# Substitutions in a minibinder for a Mor family protein

The target is a Mor transcription activator family protein from Paracoccaceae, possibly a single domain of it, and the binder is an 85-residue helical minibinder.

Target sequence: MALCATMEMLAEYVGPKTALKLVEAFGGTDLRVPRRRAGNTWAKLVSALGDEEAARFVHLFSGERIYVPTNADGQREQLRNAIIRELRKGRSPEEVAADVRVIGRVSVRHVRRIASNVRQEIEASQMQLPLLPPKM

Starting design: MEEELRRLAEELVRVWPKAAVRQLQRIVNILVSSSDPRERREARRQALASVKRPMLLFESQEHPPELARRANSLMEQILSLLERM

Co-folded model of the target and the binder:
């Protein structure tokens, strides 16, 4: 079972520039991160990232098997995150879907699906107990 | 024990909503819901690695003192429970 990385997670650890280099070099593959700075995979990491960033990545993910997202996976993630950001501002799914500059050509149905999933994630993760009045 | 892991991971996402922490939560949810011993063993290994990585990320950044105390406490509790499994 490979660790399924997202673009956002990779960028948090190594920065957006290095995350893009990982996607370009290894996107769509299960990357077995070496435990040591040696071997074929290490050489490929150095070629893609340079010595310093490869060392940092190996330090963070030593021995892990990571599914690296493709460019398409990253684009879908960025679109989802942009939609979520707009929805958290209080915009309606209709308003967000109409804003071509934020999300391009996306249906209202797709935005509503994301909005539904976000509400579930917020409810599942909130420490806030029900502030809504109990209903009889 | 497993229900406590789920609650701690949920709370950590609320306190520190990073993608790294959401990844930890996904792995914990697999661990606590799976009946397959192989899947549970791998999910535990991944959860251990995944809590240690967010700890490194947290240490590399500046945080308000209350956030630092709460997030560190949650991560340490998650780590302790996973190590006992």
């Amino acid at each position: 079972m490979a660790l399924c990385a997202t673009m956002e997670m990779l960028a948090e650890y190594v920065g957006p520039k290095t995350a893009l280099k990982l996607v370009e070099a290894f996107g769509g593959t299960d990357l077995r991160v070496p435990r040591r700075r040696a071997g074929n995979t290490w050489a490929k990491l150095v070629s893609a990232l340079g010595d310093e960033e490869a060392a940092r990545f190996v330090h963070l993910f030593s021995g892990e098997r990571i599914y690296v997202p493709t460019n398409a996976d990253g684009q879908r993630e960025q679109l989802r995150n942009a939609i979520i950001r707009e929805l958290r501002k209080g915009r309606s799914p209709e308003e967000v879907a109409a804003d071509v500059r934020v999300i391009g050509r996306v249906s209202v149905r797709h935005v509503r699906r994301i909005a539904s999933n976000v509400r579930q994630e917020i409810e599942a993760s909130q420490m806030q107990l029900p502030l809504l009045p109990p209903k009889m | 024990m497993e229900e406590e892991l789920r609650r701690l991971a949920e709370e950590l996402v609320r306190v520190w909503p990073k993608a790294a922490v959401r990844q930890l939560q996904r792995i914990v949810n697999i661990l606590v819901s799976s009946s397959d011993p192989r899947e549970r063993r791998e999910a535990r290994r991944q959860a251990l690695a995944s809590v240690k990585r967010p700890m490194l990320l947290f240490e590399s950044q500046e945080h308000p003192p209350e956030l630092a105390r709460r997030a560190n406490s949650l991560m340490e509790q998650i780590l302790s429970l996973l190590e006992r499994m």

All structures and binding effects here are computed rather than measured, and could be mistaken.

The starting design sits mainly on its second and third helices. At the start of helix 2, the backbones of Ala19 and Ala20 hydrogen-bond to target Glu12, which the binder's loop residue Lys18 also touches. Further along, Gln23 hydrogen-bonds to the backbone of target Cys4.

On helix 3, Glu42 and Gln46 meet target Met1, while Arg45 and Arg53 form salt bridges with target Glu64. Arg53 also lies against target Tyr13 and Phe61, and Leu57 against target Glu12 and Tyr13.

Each step makes one or more substitutions in the parent, the best design so far, and is compared with it.

## 1. R14D+R53L

Is R14D+R53L bad news for binding?

Prediction: Yes, binding suffers badly, and no reliable complex emerges.

In the parent, binder Arg14 on helix 1 makes no lasting contact, whereas Arg53 engages target Tyr13, Phe61 and Glu64. Leucine could lie against the aromatic rings but cannot form the salt bridge. That makes R53L the likelier cause, although this step does not separate the two substitutions.

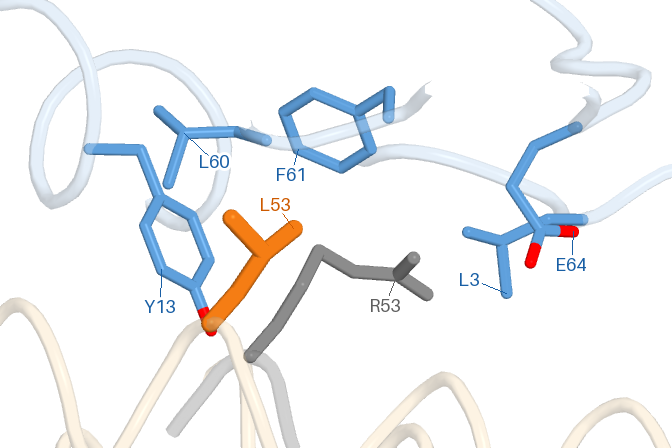
R53L near target Tyr13, Phe61 and Glu64, overlaid on the parent's pose, with the old side chain gray, the new one orange and target residues blue. In every panel, a dashed line is a polar contact in that particular model; the discussion ignores those that don't recur across predictions.

## 2. A20R

What does A20R do to complex formation?

Prediction: It leaves complex formation essentially unaffected.

Arg20 keeps the alanine's backbone hydrogen bond to target Glu12 and its contact with Tyr13, and adds a salt bridge to Glu12. Meanwhile, binder Leu57 loses touch with Glu12. The gain and loss may cancel, or the new charge pair may barely repay the cost of displacing water. The parent keeps Ala20.

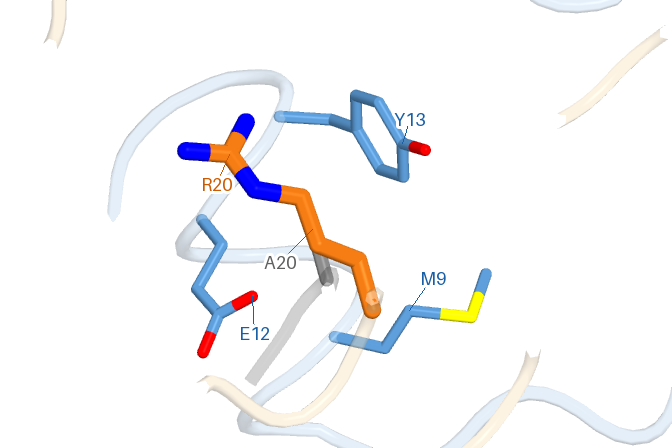
A20R beside target Met9, Glu12 and Tyr13.

## 3. E42P

Suppose E42P were present: would this become a poorer binder?

Prediction: Yes, a poorer one.

Binder Glu42 rests against target Met1, and proline does not maintain that contact. Proline also lacks the backbone NH that helical hydrogen bonding needs, so it may distort helix 3 just ahead of Arg45 and Gln46. The substitution is dropped.

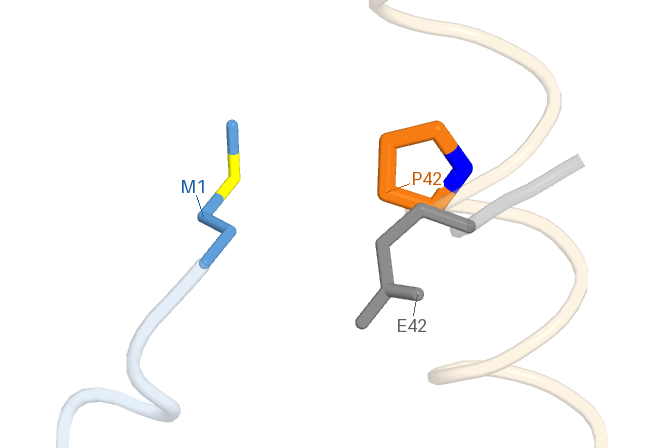
E42P beside target Met1.

## 4. A49D+P54V

How does A49D+P54V affect recognition of the target?

Prediction: Recognition improves greatly.

Both positions lie on binder helix 3. Pro54 only grazes target Tyr13, whereas Val54 makes a backbone hydrogen bond to it. Replacing proline frees a backbone NH and may also let the helix settle into a more regular shape.

Ala49 only brushes target Glu64, and Asp49 puts a negative charge close to that acid, which should repel it. The chemistry points to valine as the source of the gain, but this step alone cannot assign credit. Both substitutions pass into the new parent.

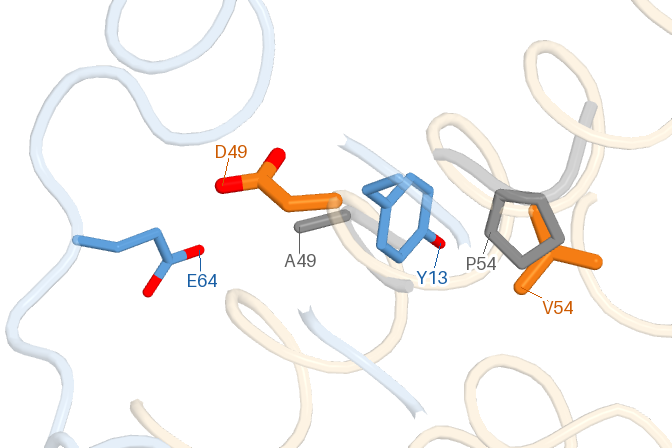
A49D and P54V with target Tyr13 and Glu64.

## 5. L56E

With L56E, is it true that the design binds less well than the parent?

Prediction: True, it binds far less well, with no dependable pose.

Binder Leu56 on helix 3 hardly reaches target Leu60, so lost contact does not explain an effect this large. Glutamate may be costly to place beside that hydrophobic residue, or the leucine may support the binder's own fold. Leu56 stays.

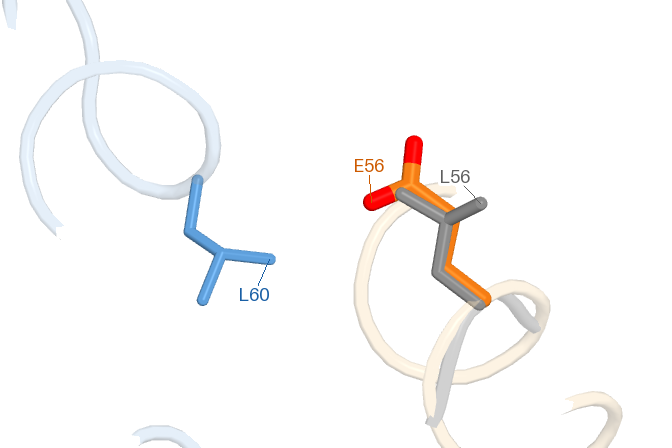
L56E near target Leu60, overlaid on the parent's pose.

## 6. R53A

Is R53A likely to strengthen binding?

Prediction: No, it probably weakens it severely, and the complex cannot be modelled with confidence.

In this parent, binder Arg53 lies against target Tyr13, Leu60 and Phe61 and pairs with Glu64. Arginine suits such a mixed surface: its long stem and flat head can cover nonpolar groups while its charge meets the acid. Alanine offers neither the reach nor the charge, and this single substitution is enough to undo the modelled interface.

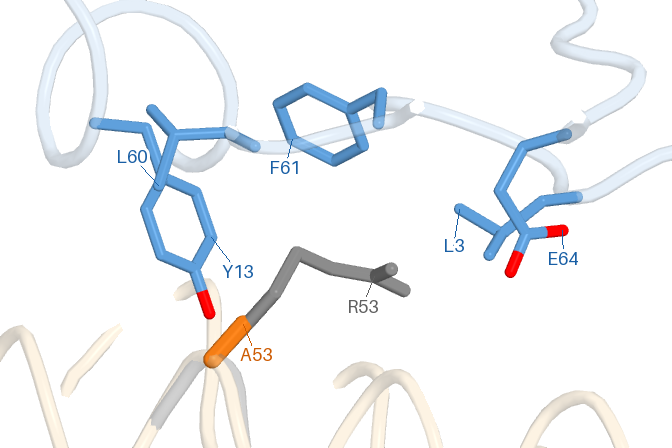
R53A near target Tyr13, Leu60, Phe61 and Glu64, overlaid on the parent's pose.

## 7. R14E

Does R14E spell trouble for binding?

Prediction: No, it is neutral.

Binder Arg14 now touches target Ala124, outside the main site, and glutamate gives up that contact. Tolerance of a full charge reversal suggests that this helix 1 position contributes little, and adds to the suspicion that R53L caused the loss in step 1. The parent is unchanged.

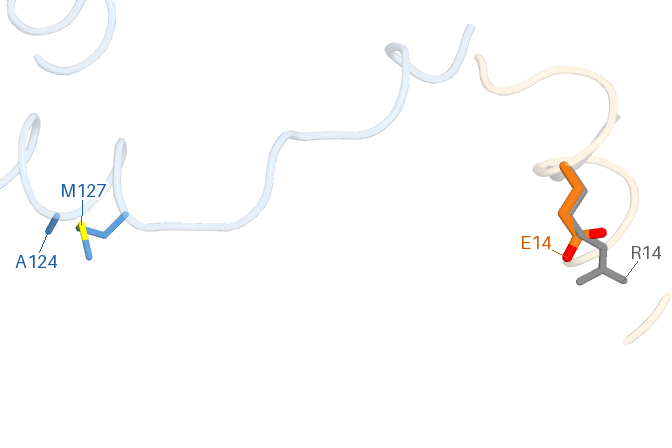
R14E with target Ala124 and Met127.

## 8. V54L+L56E

What outcome should we expect for complex formation with V54L+L56E?

Prediction: Complex formation is strongly disfavoured, with no trustworthy pose.

Binder Val54 bonds to target Tyr13 through its backbone, which leucine could in principle do too. Position 56, beside target Leu60, receives the same glutamate as in step 5. Since L56E alone gives a comparable loss, the pair tells us little about leucine at position 54.

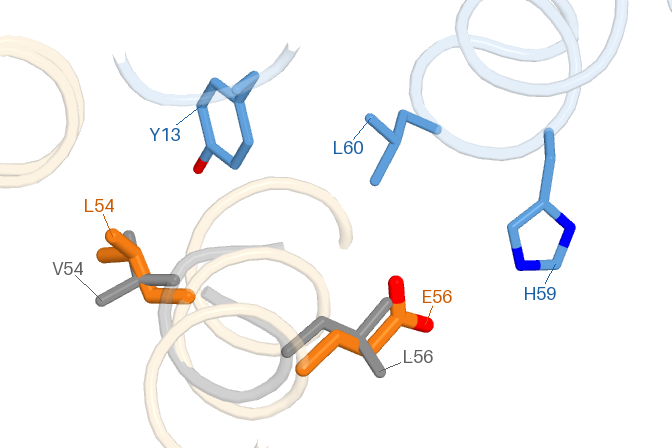
V54L and L56E near target Tyr13, His59 and Leu60, overlaid on the parent's pose.

## 9. R45M

If the design carried R45M, would it be a poorer binder?

Prediction: Yes, a much poorer one, without a convincing bound position.

Binder Arg45 forms a salt bridge with Glu64, on a strand of the target. Methionine is long and flexible but uncharged, so the charge appears to be what matters. Its removal may be especially costly while Asp49 also sits near Glu64. Arg45 stays.

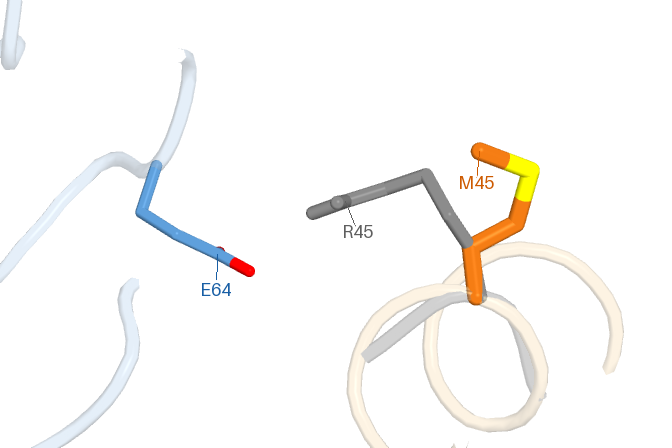
R45M near target Glu64, overlaid on the parent's pose.

## 10. K18R+R53M

What happens to recognition with K18R+R53M?

Prediction: Recognition suffers heavily, and the binder's placement becomes uncertain.

Binder Lys18 lies against target Glu12, and arginine preserves its positive charge. Methionine at position 53 could still cover part of target Tyr13, Leu60 and Phe61, but cannot pair with Glu64. Given step 6, losing Arg53 is the more plausible cause, though neither substitution is tested alone.

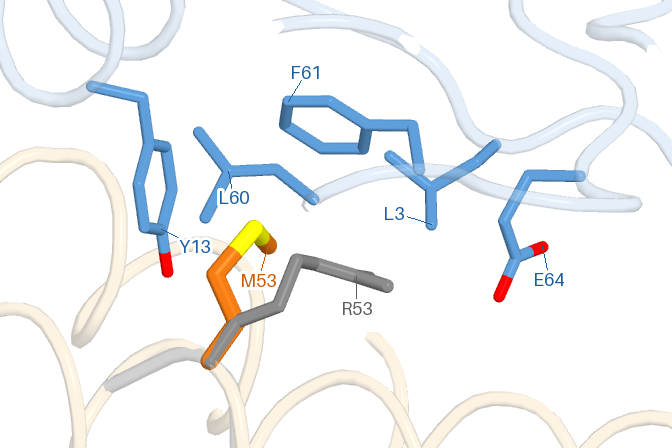
R53M near target Tyr13, Leu60, Phe61 and Glu64, overlaid on the parent's pose.

## 11. D49A

True or false: does D49A leave the design binding less well than the parent?

Prediction: False, it binds better.

Returning binder position 49 to alanine removes the negative charge near target Glu64 and leaves only a glancing contact. Relief of repulsion is the likely reason, as that acid can now pair with Arg45 and Arg53 without a like charge beside it.

This design becomes the parent. It differs from the start only by P54V, so the gain in step 4 belongs to valine and comes despite the aspartate.

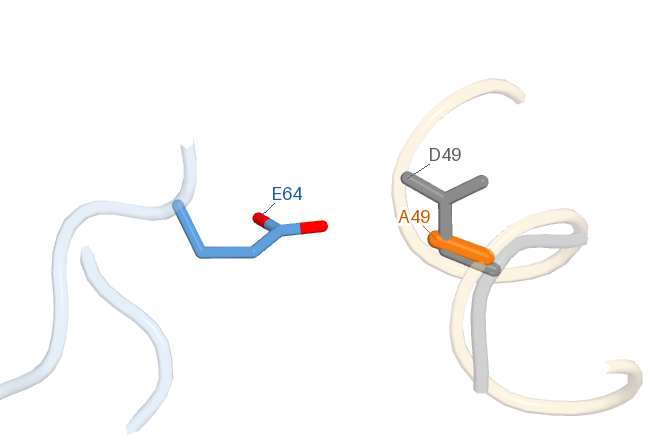
D49A beside target Glu64.

## 12. K18Y

Should we expect tighter binding from K18Y?

Prediction: No, it is probably neutral.

Tyrosine rests against target Glu12 as binder Lys18 does. The lysine forms no salt bridge there, which may be why this loop position can trade a positive charge for an aromatic ring. The parent keeps lysine.

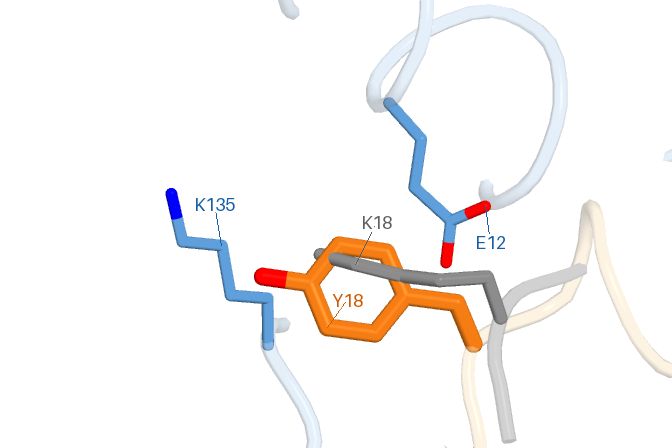
K18Y with target Glu12 and Lys135.

## 13. Q46F+R53L

Is Q46F+R53L bad news for binding?

Prediction: Yes, binding falls sharply, and no pose can be relied on.

Binder Gln46 hydrogen-bonds to the backbone of target Met1 and touches Leu3. A phenylalanine side chain cannot make that bond, and Leu53 cannot form arginine's salt bridge to target Glu64. Both trade a polar interaction for a hydrophobic group, and their separate costs are unknown.

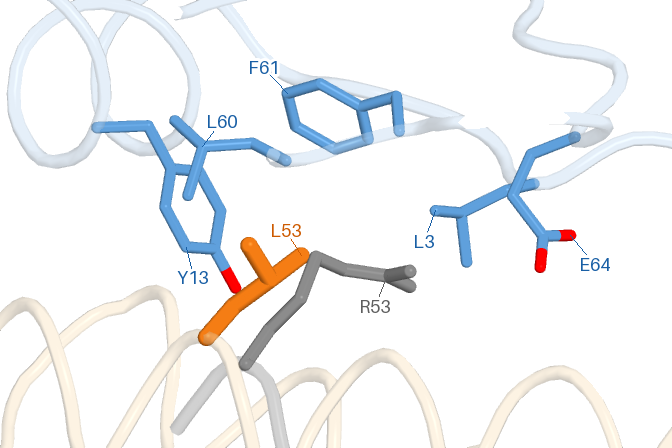
R53L with target Tyr13, Leu60, Phe61 and Glu64.

## 14. A20I+R53W

How does complex formation respond to A20I+R53W?

Prediction: It is strongly disfavoured, leaving no credible arrangement of the two proteins.

Binder Ala20 sits against target Glu12 and Tyr13. Branched isoleucine might crowd them, although the position accepts the larger arginine in step 2. Tryptophan at position 53 offers a broad ring to target Tyr13 and Phe61, but is rigid and has no charge for Glu64. Either substitution could contribute, with the other losses at position 53 pointing toward R53W.

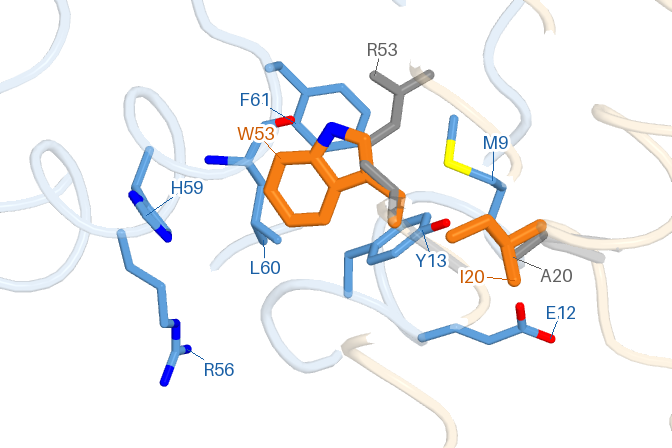
A20I and R53W near target Glu12, Tyr13, Leu60 and Phe61, overlaid on the parent's pose.

## 15. Q23W+L56I

Suppose Q23W+L56I were present: would the design bind more poorly?

Prediction: Yes, more poorly.

Binder Trp23 spreads across target Leu3, Cys4, Ala5 and Met9, but gives up glutamine's hydrogen bond to the Cys4 backbone. Ile56 skims target Leu60 just as leucine does. Elsewhere, binder Arg26 and Arg53 gain hydrogen bonds to the backbones of target Cys4 and Leu60 respectively, while Glu42 loses target Met1.

These contacts do not readily explain the decline. The bulky ring may strain the fit, or isoleucine may suit helix 3 less well. Neither substitution is kept.

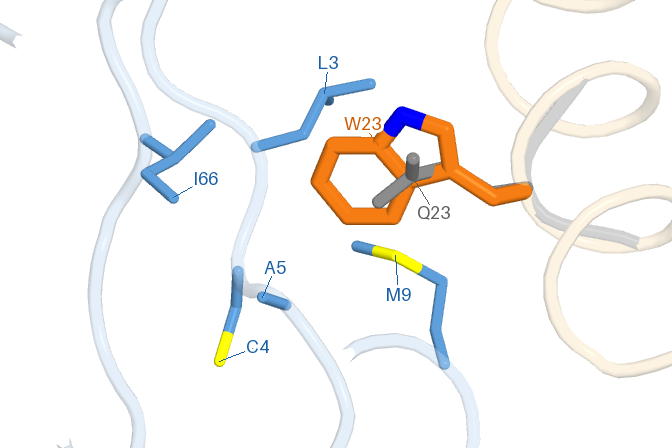
Q23W with target Leu3, Cys4, Ala5 and Met9, the parent overlaid on the variant's pose.

## 16. A43I

What is the effect of A43I on recognition?

Prediction: Recognition looks essentially the same.

Binder Ala43 on helix 3 just reaches target Met1, and the larger isoleucine makes no persistent contact. Neighbouring Glu42 also loses Met1 without apparent cost, which suggests that the decline in step 3 owes more to proline's effect on the helix than to that contact. Ala43 stays.

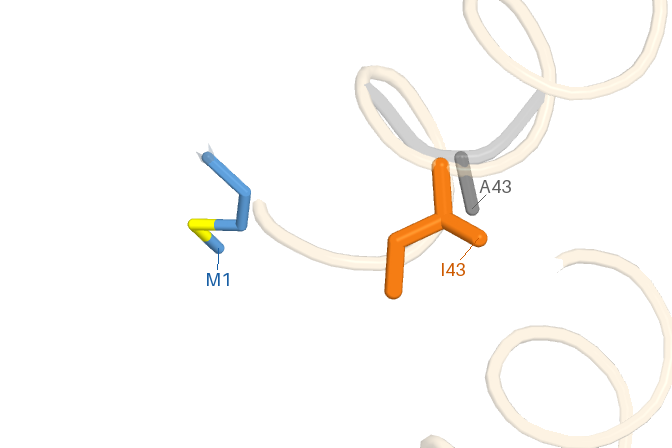
A43I near target Met1.

## 17. I27V

Is it true that I27V makes the design bind less well than the parent?

Prediction: False, it binds about as well.

Binder Ile27 on helix 2 touches target Leu3. Valine, one carbon shorter, no longer holds that contact, so this small hydrophobic touch seems dispensable. The parent keeps isoleucine.

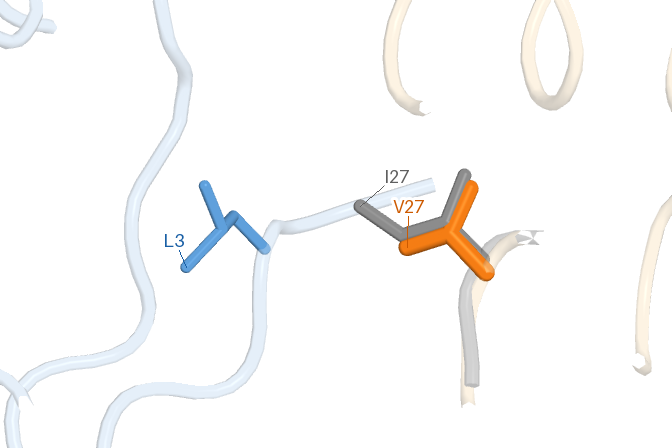
I27V beside target Leu3.

## 18. A49I+R53S

Is A49I+R53S likely to strengthen binding?

Prediction: No, it probably weakens it greatly, and no well-defined complex results.

Binder Ile49 would put hydrophobic bulk near target Glu64, where alanine makes only slight contact. Ser53 is too short to cover target Tyr13, Leu60 and Phe61, and has no charge for Glu64. By analogy with R53A, serine could account for the whole loss, so isoleucine's effect remains open.

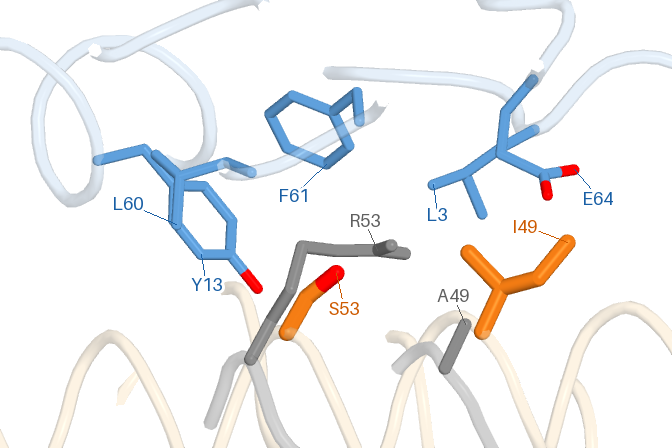
A49I and R53S with target Tyr13, Leu60, Phe61 and Glu64.

## 19. R26I

Does R26I spell trouble for binding?

Prediction: No, it makes little difference.

Binder Arg26 on helix 2 only brushes the target's loop at Cys4 and Thr6, and isoleucine makes no lasting contact. There is apparently little to lose at this edge of the interface. The parent is retained.

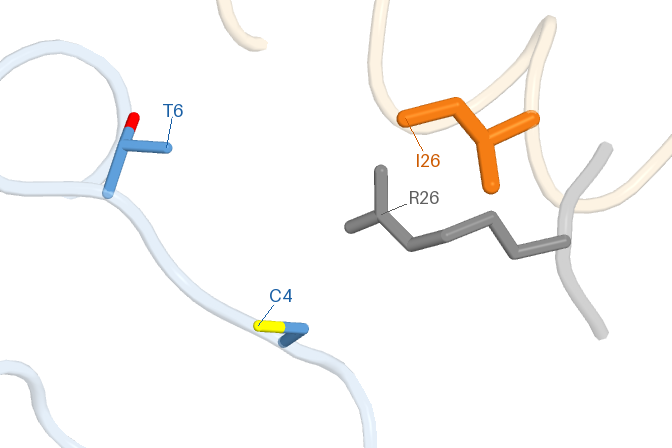
R26I near target Cys4 and Thr6.

## What this target wants from a binder

The best design is the parent from step 11, which is the starting sequence with P54V alone. It is predicted to bind far better than the start, through a confidently modelled interface.

Final design: MEEELRRLAEELVRVWPKAAVRQLQRIVNILVSSSDPRERREARRQALASVKRVMLLFESQEHPPELARRANSLMEQILSLLERM

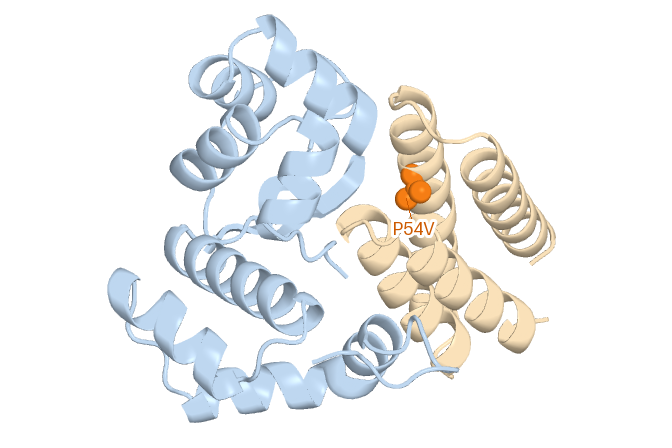
The final complex, with the target pale blue, the binder pale orange and the side chain that differs from the start shown as orange spheres.

The predictions favor arginines at binder positions 45 and 53, both paired with target Glu64. Arg53 also covers target Tyr13, Leu60 and Phe61, and every variant lacking it fares far worse, though only alanine is tested alone. Between the arginines, position 49 does better with small, neutral alanine than with aspartate. Position 54 favors valine over proline, apparently because its backbone can bond to target Tyr13. Position 56 is best left as leucine.

The final model also keeps backbone hydrogen bonds from binder Ala19 and Ala20 to target Glu12, Leu57 against target Glu12 and Tyr13, and bonds from Gln23 and Gln46 to the target's N-terminal backbone. Their individual worth is not established. Binder positions 14, 18, 20, 26, 27 and 43 each tolerate the single substitution tried there, without gain.

The predictions argue against removing either key arginine, placing an acid at position 49 or 56, and having proline at position 42 or 54 of helix 3.